An arginine on a strand of the target, a lipocalin-like domain-containing protein from Polynucleobacter, is the landmark of this site: both chains of the starting antibody Fv touch it. VL covers the neighbouring strands, while VH mainly meets a loop and short helix.

Target: MLGTWTGMSNSAVSGAGHFHPTEAGKEKAVRFRSVEYVMVIDKEEGRNFVGSIGATNNKHSTDAKRKEVLMGAYAKDMKSGVMVNETGSFTFKLADSKNLEVCYTQVSASPKVASCFEMTKK

Starting Fv: VH: EVQLLESGGGLEQPGGSLRLSCVVSGFTFRKYGMNWVRQAPGKGLEWVAIISNDGEYKYHADSVKGRFTISRDDSKNTLFLQMNNLRAEDTAVYYCTTFVSDDDDTAKSFWGQGTLVTVSS VL: DIVMTQSPLSLPVSPGEPASISCRSTQSLNLQLFYYLDWYLQKPGQSPQLLIYLASDRASGVPDRFSGSGSGTYFTLKISRVEAEDFGVYYCVQTLQRPLTFGQGTKLEIK

The predicted pose of the binder on its target:
């Protein structure tokens, strides 16, 4: 998985963004949002790998600077596995050398997120 | 041009009541949730209450819960704060505001100029 | 409740010098790599005005001498060169969840 991957997340989200102008005060409401992810995998060692993941809001964002460390592991098939960042976990499956299927979950008390999306290698 | 204009502040005795108003123009009021934030003289900012755009969800800080009630009238583009059983610690400038709180590209936060509430015997 | 702690509470600087203010939260402000931390400036006798939202994005009309950074629970506002109009009280605030909570404020004042 070494290299740079991008993809558009479409997510169900609850428990966060209560002060958004159109969603303020709706703590238990579920809303839908889109986030563009940029993932860079720098190093693989056996079944383990490390990199970073960043996000933008797609409009006027210059904000690849919202980056966190990403740690991952392949399953035995070397085509699927898991990744984690500070707040949640990803499952992934390589469809081929340039196409990745990803699901992200965050199950904290607040916020909660569920998302599945595709990423492509640059 | 966006304008939020608070009114209804003044001097009151402990145990008394006041009703604050915030008249909004320059944006579509009914689309946005609204907040009250207060600042005691010489002190920091304290969030007081929020109301959702549809008015279905209302939340108050613990310091005012049961005494203050946020409400809105979309036909008049007006936000309200009903303040009952006033205490000396409620003395503050009260602001109405929208806040920016999401990843949408909203780079503006709209605030009124504030209205002073003084509670003293 | 999420507690926000600012440091320092008072920051004397001369015009033209840099300034740095920190803000720490008792829990992560992260939603999908967006950090729900805003910075406000309140000049004497004025309403608060937004400087930075989502930890690092400048509000419309805010000069590029203001920058925000940080992640998770620790955030920094920097002014590369303090101007005369920059003096006042700076607040961080978390907007992730209610109750909305502010830091104590940092008074930026002439040295």

All structures and effects on binding are computed, reflecting a prediction model's assessment of the interface rather than measurements. Antibody residues are labelled VH or VL and numbered sequentially along each chain; unlabelled residues are the target's. Each trial modifies the parent, the best design so far.

## Trial 1

Problem: What does VH Asp102Asn + VH Asp104Asn + VL Leu33Ala do?

Solution: Predicted affinity decreases. VL Leu33 covers Tyr37, Ile53, Gly54, Ala55 and Glu68 on the strands, whereas alanine reaches only Tyr37 and Gly54. Lost hydrophobic packing is a plausible cause, though the VH changes also loosen contact with His20 and Asn57.

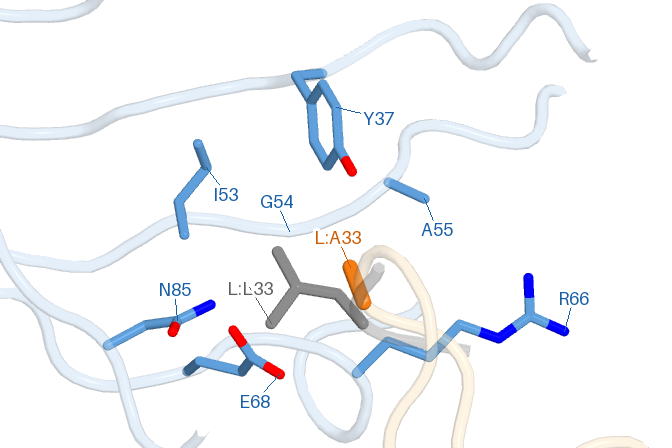
VL Leu33Ala near Tyr37 and Ile53, with the old side chain gray, the new orange and target residues blue. The close-ups each come from a single predicted structure, whose polar contacts are dashed; the text goes by what most predictions agree on, which may be fewer bonds.

## Trial 2

Problem: How does VH Asn53Met + VH Asp54Tyr + VL Leu100Phe fare?

Solution: The predicted effect is negative. In CDR-H2, methionine rests against Gly25 without asparagine's hydrogen bonds to Lys26 and the Thr22 backbone. Both new aromatic rings only graze the target, and the antibody shifts position.

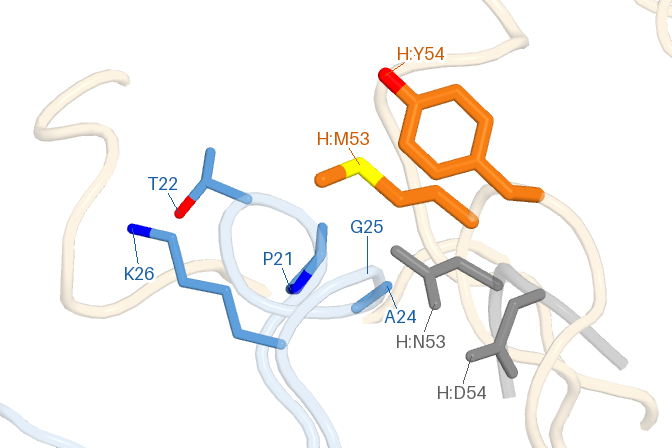
VH Asn53Met + VH Asp54Tyr beside Thr22, Gly25 and Lys26.

## Trial 3

Problem: What follows from VH Asp103Tyr + VL Phe34Leu?

Solution: The pair is expected to reduce affinity. Replacing VH Asp103 in CDR-H3 removes a salt bridge to Arg33, the landmark arginine, and a backbone hydrogen bond to Asn57. VL Leu34 keeps Val35 and Ala55 but releases Thr56, Asn57 and Arg66. Either change could be responsible.

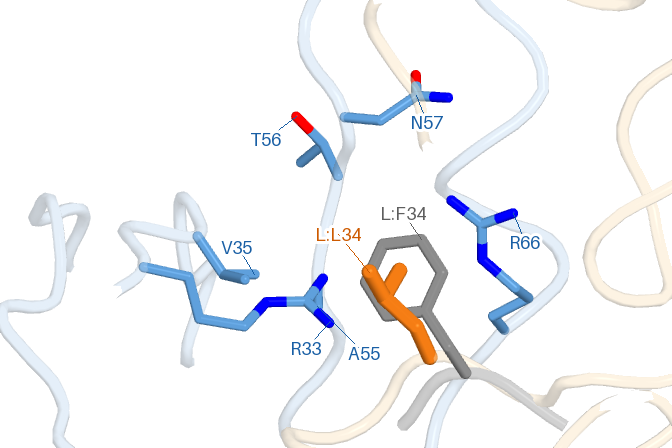
VL Phe34Leu near Val35, Ala55 and Arg66.

## Trial 4

Problem: Does VH Tyr57Leu + VH Asp103Ser + VL Arg98Tyr help or hurt?

Solution: Predicted affinity falls. Salt bridges from VH Asp103 to Arg33 and VL Arg98 to Glu27 disappear, as does VH Tyr57's packing against Gly25 and Lys26. VL Tyr98 meets His18, apparently too little compensation.

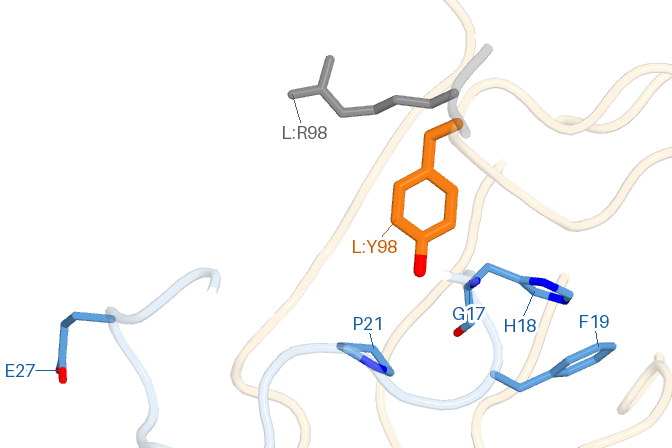
VL Arg98Tyr beside His18 and Glu27.

## Trial 5

Problem: What is the effect of VH Ile50Leu + VH Asp102Asn + VL Ser28Asp?

Solution: Predicted affinity decreases sharply. In the parent, VH Ile50 contacts Ala24 and Gly25, VH Asp102 meets His20, and VL Ser28 brushes Glu86. The variant cannot be placed reliably, so its contacts offer no explanation.

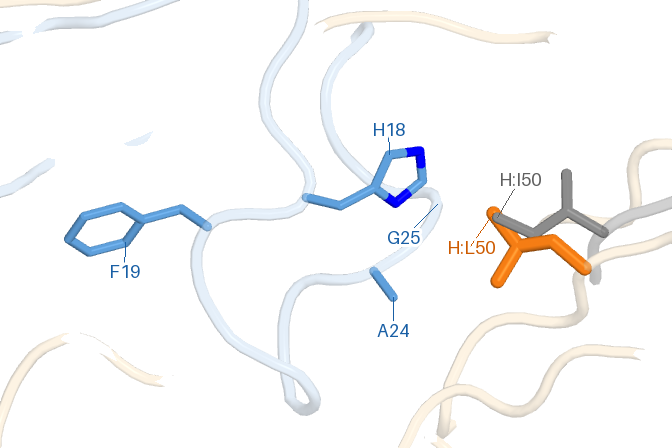
VH Ile50Leu near Ala24 and Gly25.

## Trial 6

Problem: How does VH Asn53Thr + VH Asp104Ser compare with the parent?

Solution: Predicted affinity is about the same, and the parent stays. Threonine trades the hydrogen bonds to Thr22 and Lys26 for packing against Thr22, suggesting those bonds are dispensable. VH position 104 remains peripheral.

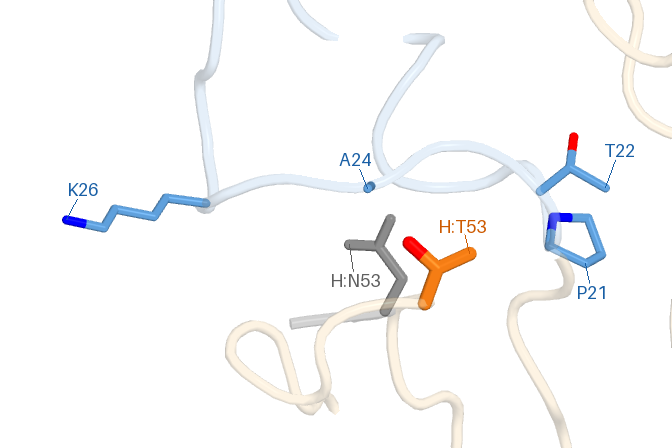
VH Asn53Thr beside Thr22 and Lys26.

## Trial 7

Problem: What happens with VH Ser52Tyr + VL Gln32Trp?

Solution: The predicted effect is strongly negative. VL Gln32 hydrogen-bonds to Ser11, Arg33 and Tyr37 in the parent, and VH Ser52 lies against Lys26. Bulky rings may not fit, but no dependable binding geometry emerges to confirm this.

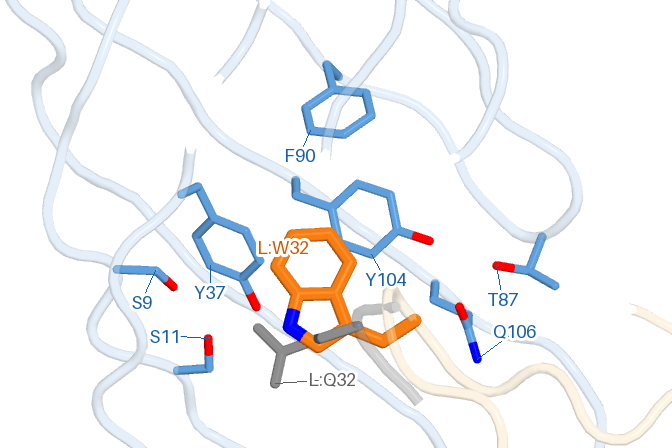
VL Gln32Trp near Ser9, Ser11 and Tyr37.

## Trial 8

Problem: Where does VH Ser101His + VL Asn30Phe lead?

Solution: It is expected to reduce affinity greatly. VH Ser101 originally touches Phe19, while VL Asn30 hydrogen-bonds to Glu68 and contacts Thr87. Both replacements are larger, so crowding is possible, though the new complex is too uncertain to interpret.

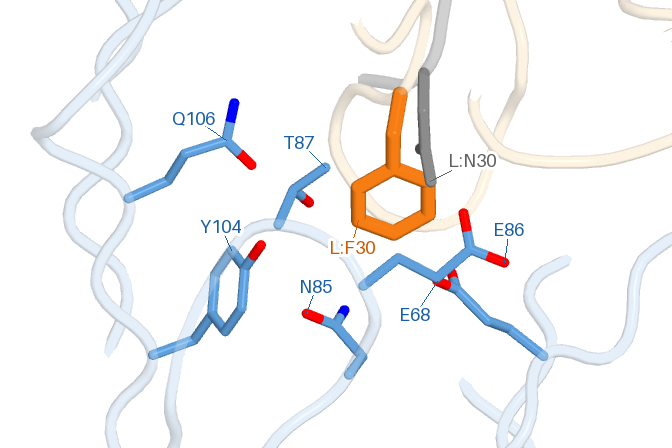
VL Asn30Phe near Glu68, Thr87 and Gln106.

## Trial 9

Problem: What does VH Asp102Gly do alone?

Solution: The predicted effect is roughly neutral, so the parent remains. Glycine gives up contact with His20, which apparently contributes little.

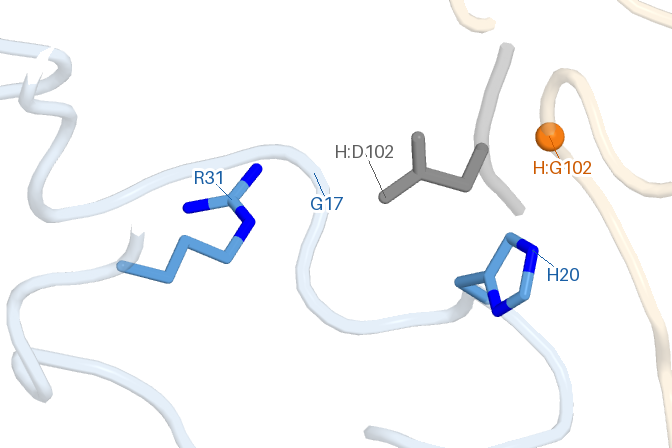
VH Asp102Gly beside His20.

## Trial 10

Problem: How does VH Phe99Val + VL Asn30Ala + VL Arg98Ser fare?

Solution: Predicted affinity increases, making this the parent. VL Ala30 loses the Glu68 hydrogen bond but gains a backbone bond to Gln106. In CDR-L3, VL Ser98 replaces the Glu27 salt bridge with hydrogen bonds to His18 and Glu27. VH position 99 still just skims Phe19. Smaller side chains may let the backbones approach, though no change is isolated.

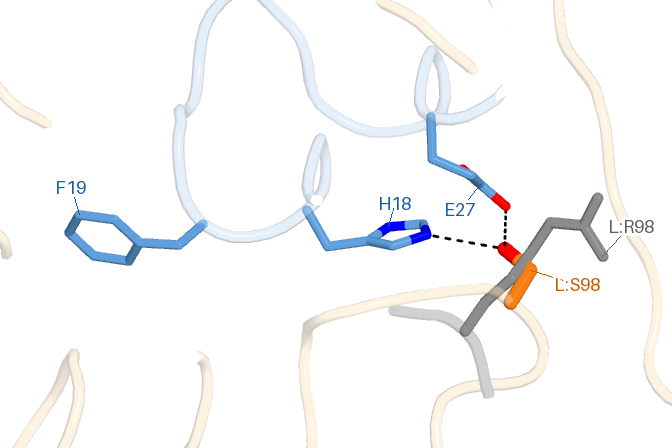
VL Arg98Ser beside His18 and Glu27.

## Trial 11

Problem: What follows from VL Gln32Glu alone?

Solution: This change is expected to enhance affinity and is carried forward. Glutamate keeps the hydrogen bonds to Ser11 and Tyr37, adds one to Ser9, and forms a salt bridge with Arg33. It probably suits this polar pocket by preserving glutamine's shape while complementing the arginine's charge.

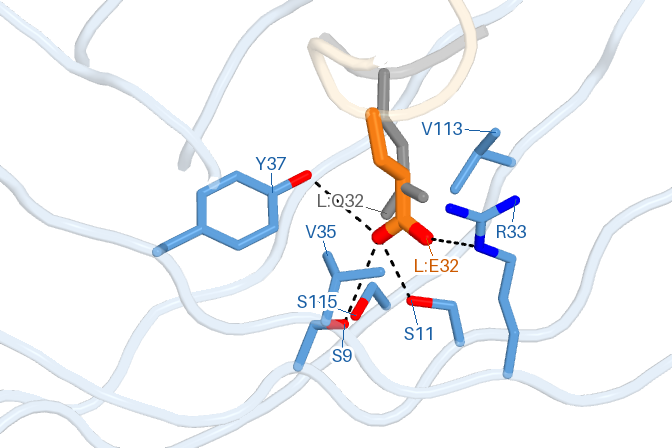
VL Gln32Glu among Ser9, Ser11, Arg33 and Tyr37.

## Trial 12

Problem: Does VL Phe34Leu + VL Thr95Val help or hurt?

Solution: The predicted effect is positive, and both changes are kept. Leucine retains Val35, Ala55, Thr56 and Asn57, losing Arg66, while valine firms up a glancing contact with His18. VL Phe34Leu also appeared in the unfavorable third trial, so its own contribution is unclear.

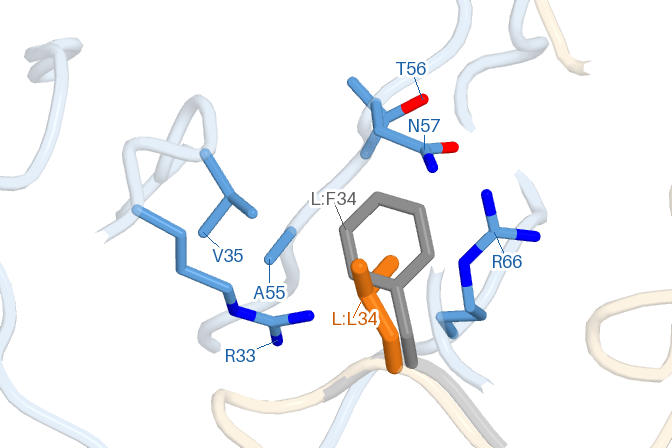
VL Phe34Leu near Val35, Ala55, Thr56 and Asn57.

## Trial 13

Problem: What happens with VL Tyr36Trp + VL Asp57Leu?

Solution: Predicted affinity drops steeply. Tryptophan contacts Ala16 and His20, abandoning tyrosine's Phe19 packing and Arg33 hydrogen bond. Leucine in CDR-L2 cannot keep aspartate's salt bridge to Lys65. Losing these polar partners probably matters.

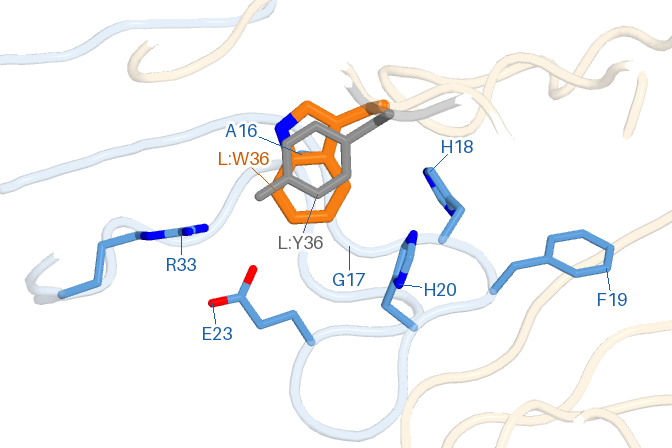
VL Tyr36Trp near Phe19, His20 and Arg33.

## Trial 14

Problem: How does VH Asn53Asp + VH Ser101Gly compare with the parent?

Solution: Predicted affinity holds about level, and neither change is kept. VH Asp53 forms a salt bridge to Lys26 as VH Asp54 loses its own, perhaps an even exchange. VH position 101 only brushes Pro21 either way.

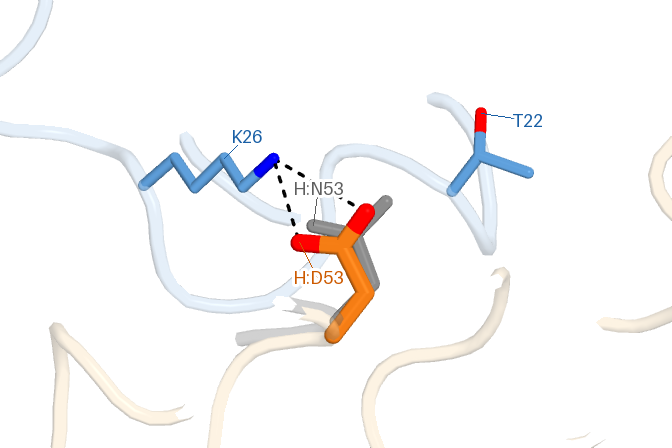
VH Asn53Asp beside Thr22 and Lys26.

## What the target wants

The best design comes from trial 12 and has far higher predicted affinity than the start. It carries VH Phe99Val + VL Asn30Ala + VL Gln32Glu + VL Phe34Leu + VL Thr95Val + VL Arg98Ser.

Final Fv: VH: EVQLLESGGGLEQPGGSLRLSCVVSGFTFRKYGMNWVRQAPGKGLEWVAIISNDGEYKYHADSVKGRFTISRDDSKNTLFLQMNNLRAEDTAVYYCTTVVSDDDDTAKSFWGQGTLVTVSS VL: DIVMTQSPLSLPVSPGEPASISCRSTQSLALELLYYLDWYLQKPGQSPQLLIYLASDRASGVPDRFSGSGSGTYFTLKISRVEAEDFGVYYCVQVLQSPLTFGQGTKLEIK

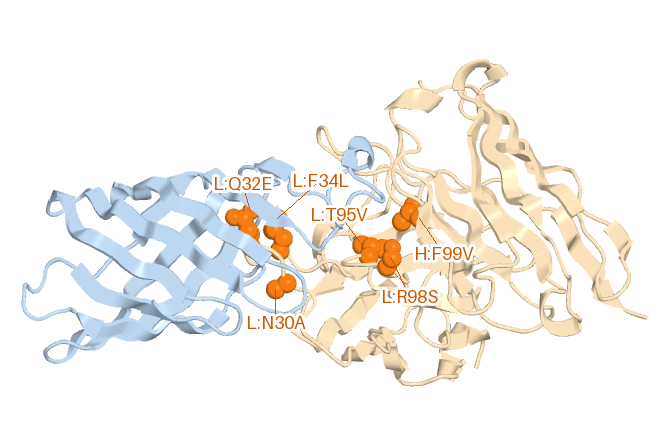
The final complex, with the target pale blue, the antibody pale orange and changed side chains as orange spheres.

The predictions favor an interface centred on CDR-L1: glutamate at VL 32 facing Arg33, the only gain isolated to one change, and leucines at VL 33 and 34 over the strands. They also favor, in combination, small residues at VL 30 and 98 and valine at VL 95, while retaining VL Tyr36, VL Asp57 and VH Asp103 for polar contacts. CDR-H2 holds the Thr22 to Lys26 stretch, accepting small polar residues at VH 53.

Though the evidence comes from combined changes, the predictions discourage trimming VL Leu33 to alanine, enlarging VL Tyr36, or placing bulky rings at VL 30, VL 32, VH 52 or VH 101.